Side-chain substitutions in a minibinder against a 4Fe-4S dicluster protein

The target is a 4Fe-4S dicluster domain-containing protein from a Syntrophomonadaceae bacterium.

Target sequence: MKRIFVNAEACTGCGLCQLLCSVHKTGQWHPALARIKIKEMPELELNVPVLCLHCSNPPCEVYCVMNLIYKDPNTGYTLRREDKCIGCRACEIACPFSAAVMDPIREVVVNCDLCEGDPLCVSGCPEGALLYMEDSEAGERKRKAAVSLGAWRASRPRDGRGSL

Starting binder, the first reference: GPKEEAKKHIEILRKKGASEEEIKELEELVDKLVDEKGLPELAEKILMIVVKASKEKRRKIMKIVIKVLKKLGLLPENQ

Here is the predicted structure of the unmutated complex.
């Protein structure tokens, strides 16, 4: 299952991903129409792209009173019957990332659909902060990054002196 | 107007050392999006992203934007 993974440390907060998503989905720029949002976290010196992670046990499915949200049994993606949505936003509130978004024009809640396998936010990111890959590959990259960071930290001299 | 706002952003870029080739490319993009497609907010947002970018990133961002707009049918496939 391929999904979008985020390297927030590479994100500059430029907003190009939001622009590309809005234009692709609706033909116009409007910040509310992008299904990816940049969360600024200045206390951590980070800008975090937030989008639907297509969770295996999605809270949004549980909280949809109209039973419109479901997992595709073939792909594992989270899908919606948008045409029947009443816009109550319970799924957005239930999402731990608030990654479902209200479309204020259609008055329905939507989520990232991966652009049907060709995510423009990934290909359009000038910093490589968004990566489209298999879950197994993403897990391997995260473990390698954690090991390299830990090794780098362990090899740094402490404030002090001359010993390691 | 939207073209007056665009001229302000383009003047900022000129002062930041954007080449005449970059300026011409942006002006042509703005004219097409505003006059031919009726998308002044899109044009303004593109300019805001480009103005805030470093000199090294401006060209990369513009290539990405143009490629995606062509893919979406908002600019002609090209020459």
């Amino acid at each position: 299952m391929k999904r979008i993974f985020v390297n927030a440390e590479a994100c500059t907060g430029c907003g190009l991903c939001q622009l590309l998503c809005s234009v692709h989905k609706t033909g116009q720029w409007h910040p509310a129409l992008a299904r990816i949002k940049i969360k600024e976290m200045p206390e951590l010196e980070l800008n975090v792209p937030v989008l639907c992670l297509h969770c295996s046990n999605p809270p949004c499915e549980v909280y949809c009173v109209m039973n419109l949200i479901y997992k595709d049994p073939n792909t594992g993606y989270t899908l919606r019957r948008e045409d029947k949505c009443i816009g109550c936003r319970a799924c957005e509130i239930a999402c731990p990332f608030s990654a479902a978004v209200m479309d204020p024009i259609r008055e329905v809640v939507v989520n990232c659909d991966l652009c049907e396998g060709d995510p423009l936010c990934v290909s359009g990111c000038p910093e490589g902060a968004l990566l489209y890959m298999e879950d197994s590959e993403a897990g391997e990259r995260k473990r390698k990054a954690a090991v390299s960071l830990g090794a780098w930290r362990a090899s740094r001299p402490r404030d002090g002196r001359g010993s390691l | 107007g939207p073209k007056e706002e665009a001229k302000k952003h383009i003047e900022i870029l000129r002062k930041k050392g954007a080449s005449e080739e970059e300026i011409k490319e942006l002006e042509e993009l703005v004219d097409k999006l505003v006059d031919e497609k009726g998308l002044p907010e899109l044009a303004e947002k593109i300019l805001m992203i480009v103005v805030k970018a470093s000199k090294e990133k401006r060209r990369k961002i513009m290539k990405i934007v143009i490629k995606v707009l062509k893919k979406l049918g908002l600019l002609p496939e090209n020459q």

Every structure and outcome here comes from computation, not from laboratory measurement.

Introducing V68I into the binder raises its predicted affinity. On binder helix 4, both valine and isoleucine rest against target Leu20, and nearby contacts rearrange. The extra carbon may fill this nonpolar patch better. This variant becomes the reference.

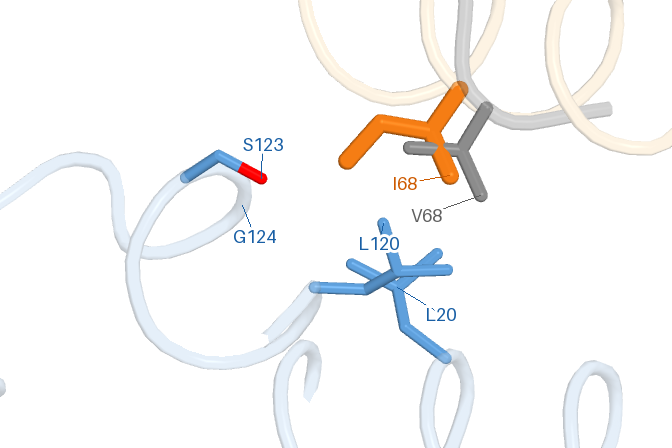
V68I, with the old side chain gray, the new one orange, and target Leu20, Leu120, Ser123 and Gly124 blue. The close-ups each come from a single predicted structure, whose polar contacts are dashed; the discussion ignores those that don't recur across predictions.

Summary for L74Y: a large predicted setback. The binder's loop leucine only grazes target Val23, yet with tyrosine no reliable binding arrangement emerges. There may be too little room for a polar aromatic ring, and Leu74 stays.

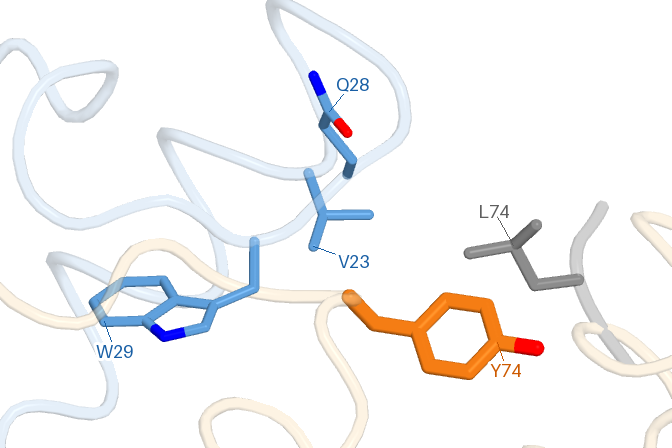
L74Y laid onto the earlier pose, near target Val23, Gln28 and Trp29.

I'd call K60R/L72K a heavy loser for predicted binding. On binder helix 4, Lys60 hydrogen-bonds to the backbone of target Pro126, while Leu72 lies against target His24 and Leu120. The variant cannot be placed confidently and is dropped. Burying a charge at position 72 could be costly, but this step alone cannot separate the substitutions.

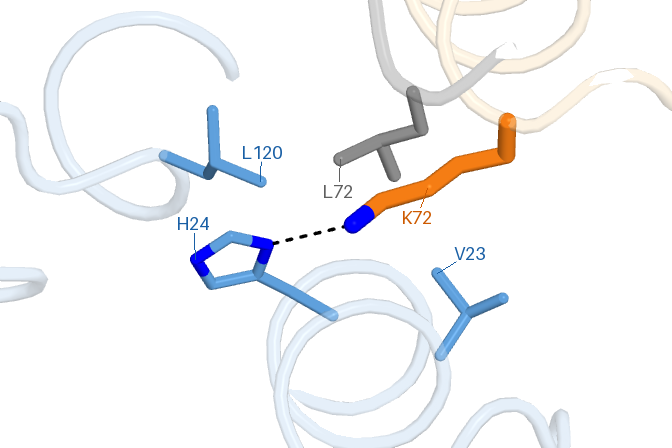
L72K beside target Val23, His24 and Leu120.

Introducing K60R alone leaves predicted affinity about the same. Arginine keeps the backbone hydrogen bond to target Pro126 and adds a salt bridge to target Glu127, without net benefit. This points to L72K as the likely problem in the previous step. The reference keeps Lys60.

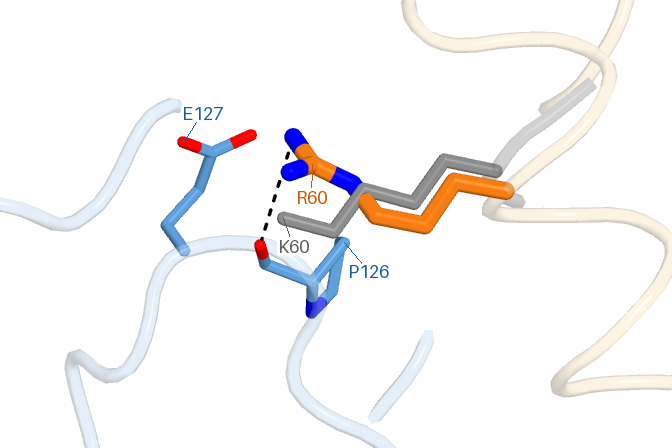
K60R beside target Pro126 and Glu127.

Summary for L42W: a major setback in modelled binding. Leucine on binder helix 3 touches target Leu19, Val23 and Trp29, whereas tryptophan retains only Trp29. The binder shifts, and its Ile49 loses target Leu19. The bulky ring seems to disturb the surrounding fit, so Leu42 stays.

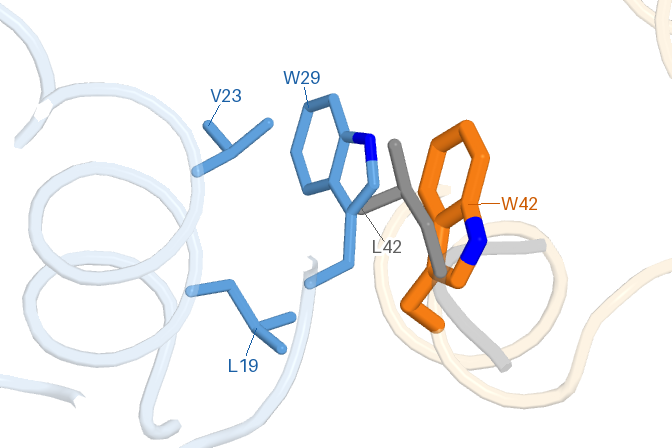
L42W with target Leu19, Val23 and Trp29.

I'd call E41W/I46Y a loser for predicted binding, by a wide margin. On binder helix 3, Glu41 just brushes target Trp29, and Ile46 hardly reaches target Leu19. With both aromatics the modelled complex becomes uncertain, perhaps through crowding by either ring. Neither is kept.

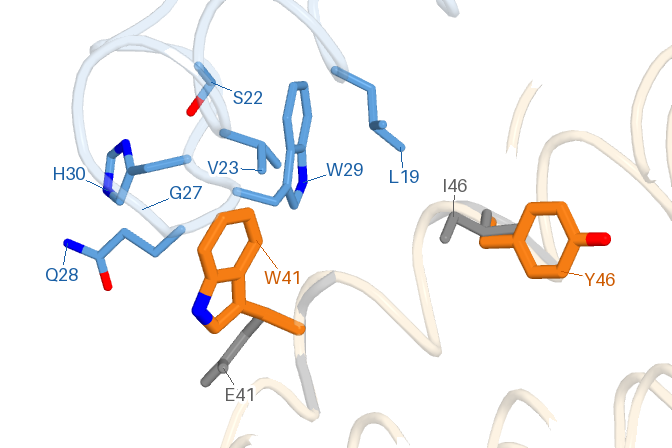
E41W/I46Y laid onto the earlier pose, with target residues including Leu19, Val23 and Trp29.

Introducing K71Y sharply lowers predicted affinity. Lysine on binder helix 4 forms a salt bridge with target Asp118 and leans on target Leu120. Tyrosine cannot supply the positive charge, which may be why no dependable pose is found. Lys71 remains.

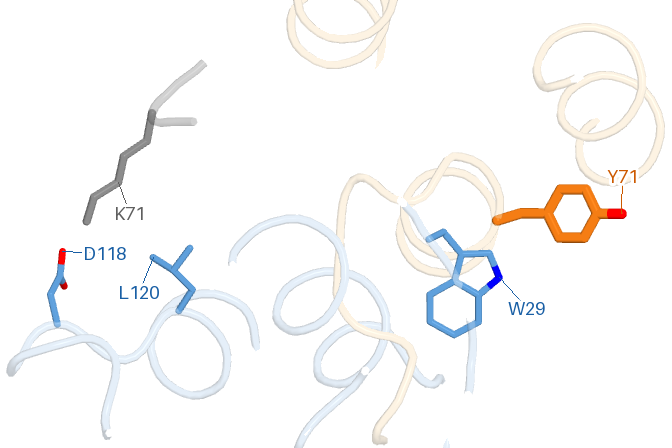
K71Y laid onto the earlier pose, near target Trp29, Asp118 and Leu120.

Summary for V50I: a predicted improvement. Neither residue at this site on binder helix 3 touches the target consistently, so contacts do not explain the gain. Better packing within the binder is one possibility. V50I joins V68I in the reference.

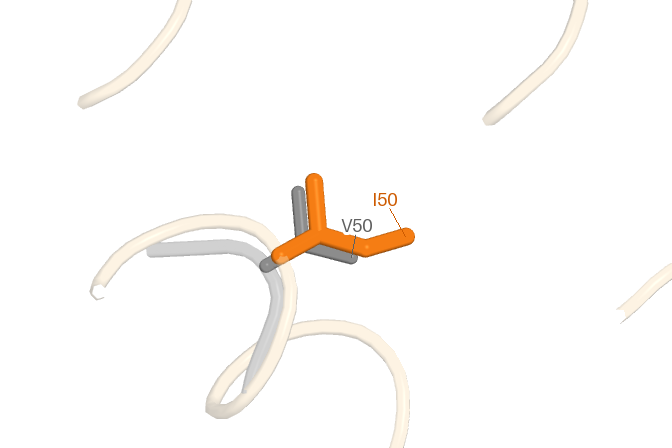
V50I, with no target residue close enough to draw.

I'd call K45F/K57H a winner for predicted binding. On binder helix 3, Lys45 touches target Leu19 and Trp29; phenylalanine keeps both and adds Gln18 and Pro31. In the binder loop, His57 replaces lysine's salt bridge to target Glu127 with a hydrogen bond and nestles against Pro126 and Glu127.

The binder also shifts, bringing its Ile49 onto target Cys14 and Gly15 while its Leu42 leaves target Leu19 and Val23. Both new rings plausibly suit these proline-bearing surfaces, but neither can take sole credit. Both enter the reference.

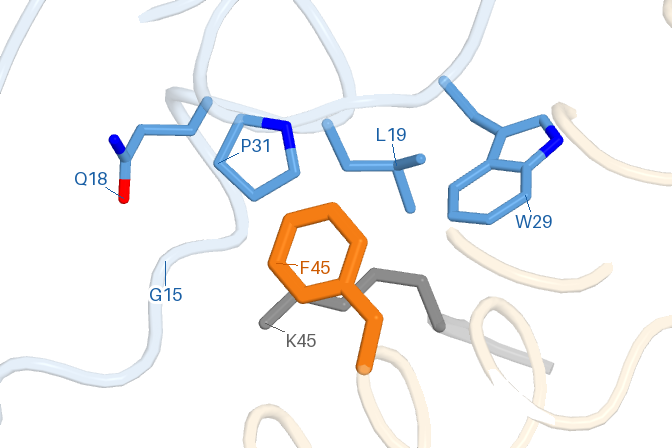
K45F among target Gly15, Gln18, Leu19, Trp29 and Pro31.

Introducing K52R keeps predicted affinity roughly level. Lys52 on binder helix 3 lies over target Gly13 and Cys14, pairs with Glu40, and hydrogen-bonds through its own backbone to Thr12. Arginine preserves all this, and its extra hydrogen bond to the Gly13 backbone apparently adds little. The reference is unchanged.

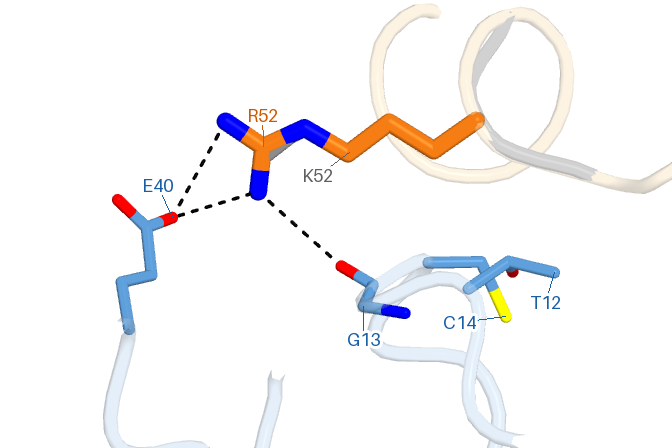
K52R with target Thr12, Gly13, Cys14 and Glu40.

Summary for E41N: a neutral change in the prediction. Glutamate and asparagine on binder helix 3 both contact target Trp29, suggesting that the negative charge is dispensable. Glu41 is retained.

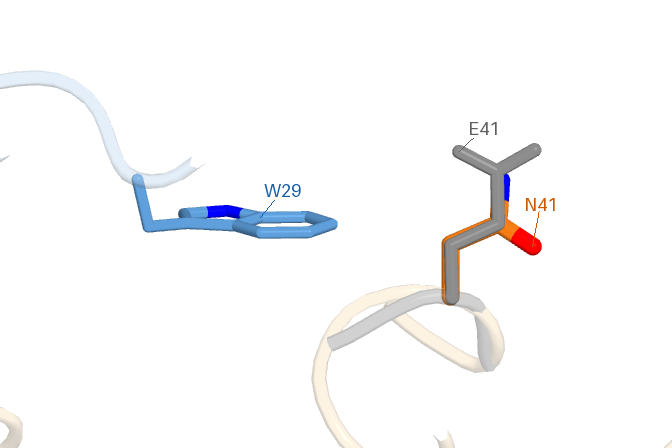
E41N beside target Trp29.

I'd call H57V/V65F a severe loser for modelled binding. In the reference, loop residue His57 engages target Pro126 and Glu127, while Val65 on binder helix 4 only skims target Leu16 and Leu19. The variant has no trustworthy placement and is discarded. Losing the histidine ring, crowding by phenylalanine, or both could be responsible.

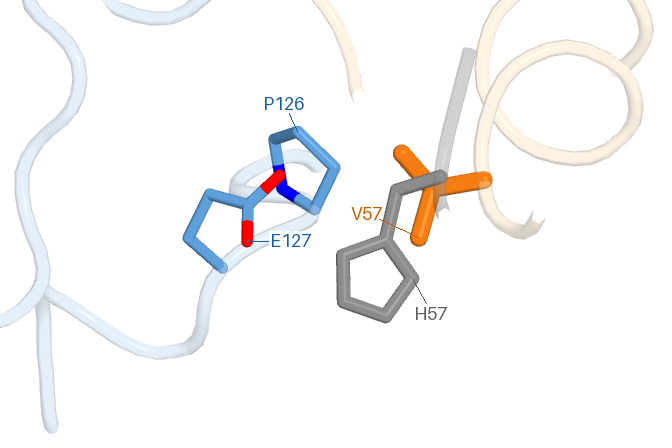
H57V beside target Pro126 and Glu127.

Introducing H57Y maintains about the same expected affinity. Tyrosine still sits against target Pro126 and Glu127 but lacks histidine's hydrogen bond. Ring packing may therefore matter more than that bond in this binder loop. His57 stays.

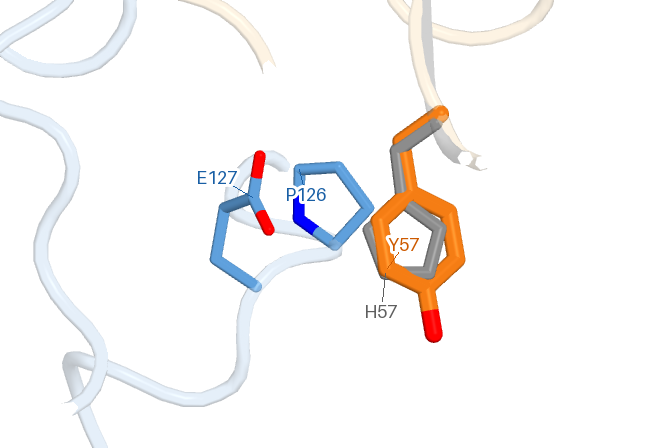
H57Y beside target Pro126 and Glu127.

Summary for L42F/I61E: a large computed setback. Leu42 on binder helix 3 meets target Trp29, and Ile61 on helix 4 spans target Leu16 and Pro126. The variant's position is unresolved, and it is set aside. A carboxylate probably suits that nonpolar patch poorly, though the earlier tryptophan makes a ring at position 42 suspect too.

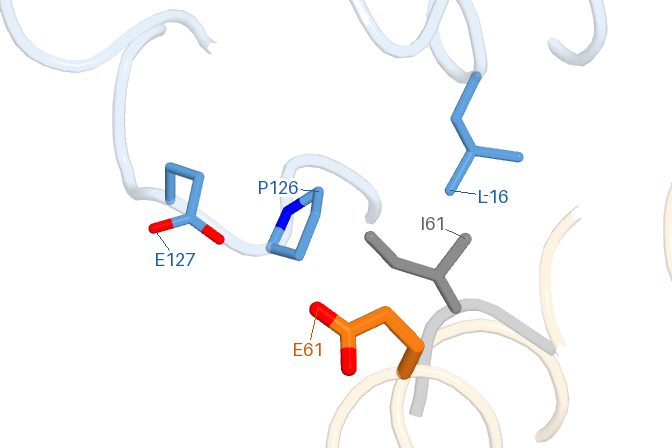
I61E near target Leu16, Pro126 and Glu127.

I'd call I64A a big loser for predicted binding. Isoleucine on binder helix 4 covers target Leu16 and Gly124, while alanine makes no lasting contact. Backbone hydrogen bonds from binder Lys52 to target Thr12 and binder Ser54 to target Glu127 also disappear. Ile64 appears to seat the wider interface, and it stays.

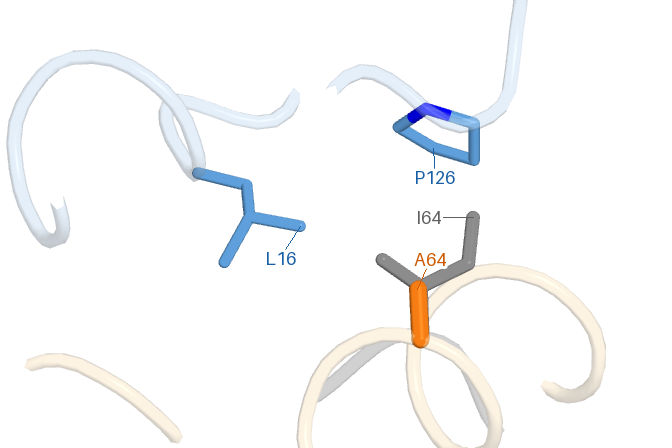
I64A near target Leu16 and Pro126, with the old binder laid onto the new pose.

Introducing E22T/K52N leaves computed affinity much as it is. Position 22 on binder helix 2 has no persistent target contact either way. Binder Asn52 keeps the backbone bond to target Thr12 and the contact with Cys14, but gives up Gly13 and the Glu40 salt bridge. Binder Ser54 also loses its backbone bond to target Glu127. These lost interactions seem optional, and the reference stands.

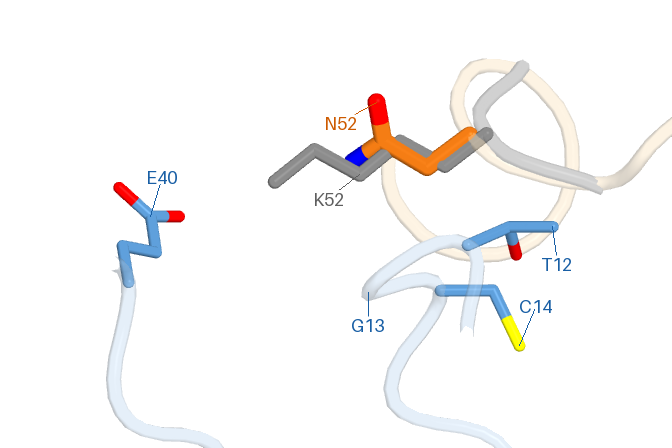
K52N with target Thr12, Gly13, Cys14 and Glu40.

Summary for K60I: a neutral change in predicted binding. Lysine on binder helix 4 touches target Pro126, while isoleucine makes no regular contact, suggesting that this position contributes little. The substitution is not carried forward.

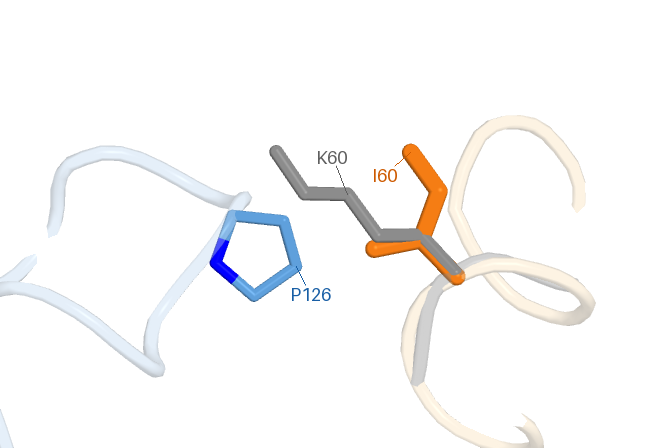
K60I near target Pro126.

The best design carries K45F/V50I/K57H/V68I. It has a confidently modelled interface and is predicted to bind far better than the start.

Final sequence: GPKEEAKKHIEILRKKGASEEEIKELEELVDKLVDEKGLPELAEFILMIIVKASKEHRRKIMKIVIKILKKLGLLPENQ

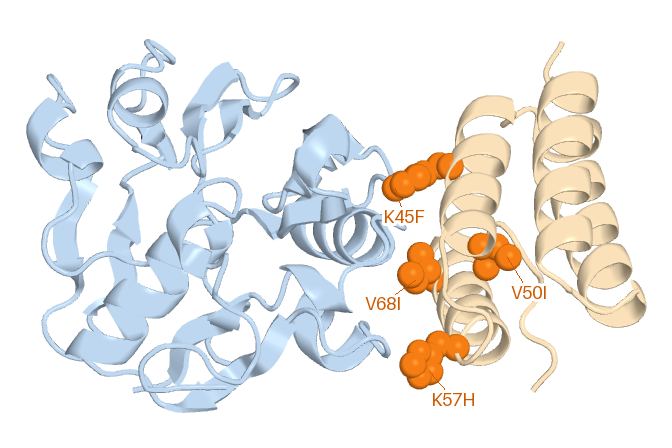
The final complex, with the target pale blue, the binder pale orange, and side chains that differ from the start as orange spheres.

For this target, the predictions favor a closely fitted nonpolar face across binder helices 3 and 4. On helix 3, aromatic Phe45 meets target Leu19, Trp29 and Pro31, flanked by aliphatic Leu42 on target Trp29 and Ile49 on target Cys14 through Leu16 and Leu19. On helix 4, the branched side chains of Ile61, Ile64, Ile68 and Leu72 cover a target surface that includes Leu16, Leu20, Val23 and Pro126. A ring, histidine or tyrosine, suits binder position 57 beside target Pro126 and Glu127, and isoleucine is preferred to valine at binder position 50. Binder positions 41, 52 and 60 tolerate losing their charge, and extra polar contacts at 52 and 60 bring no clear gain.

The predictions disfavor shrinking binder Ile64 to alanine, or placing tryptophan at 42 or tyrosine at 71 or 74. Paired substitutions also caution, less directly, against charges at binder positions 61 and 72 and large aromatics at 41, 46 and 65.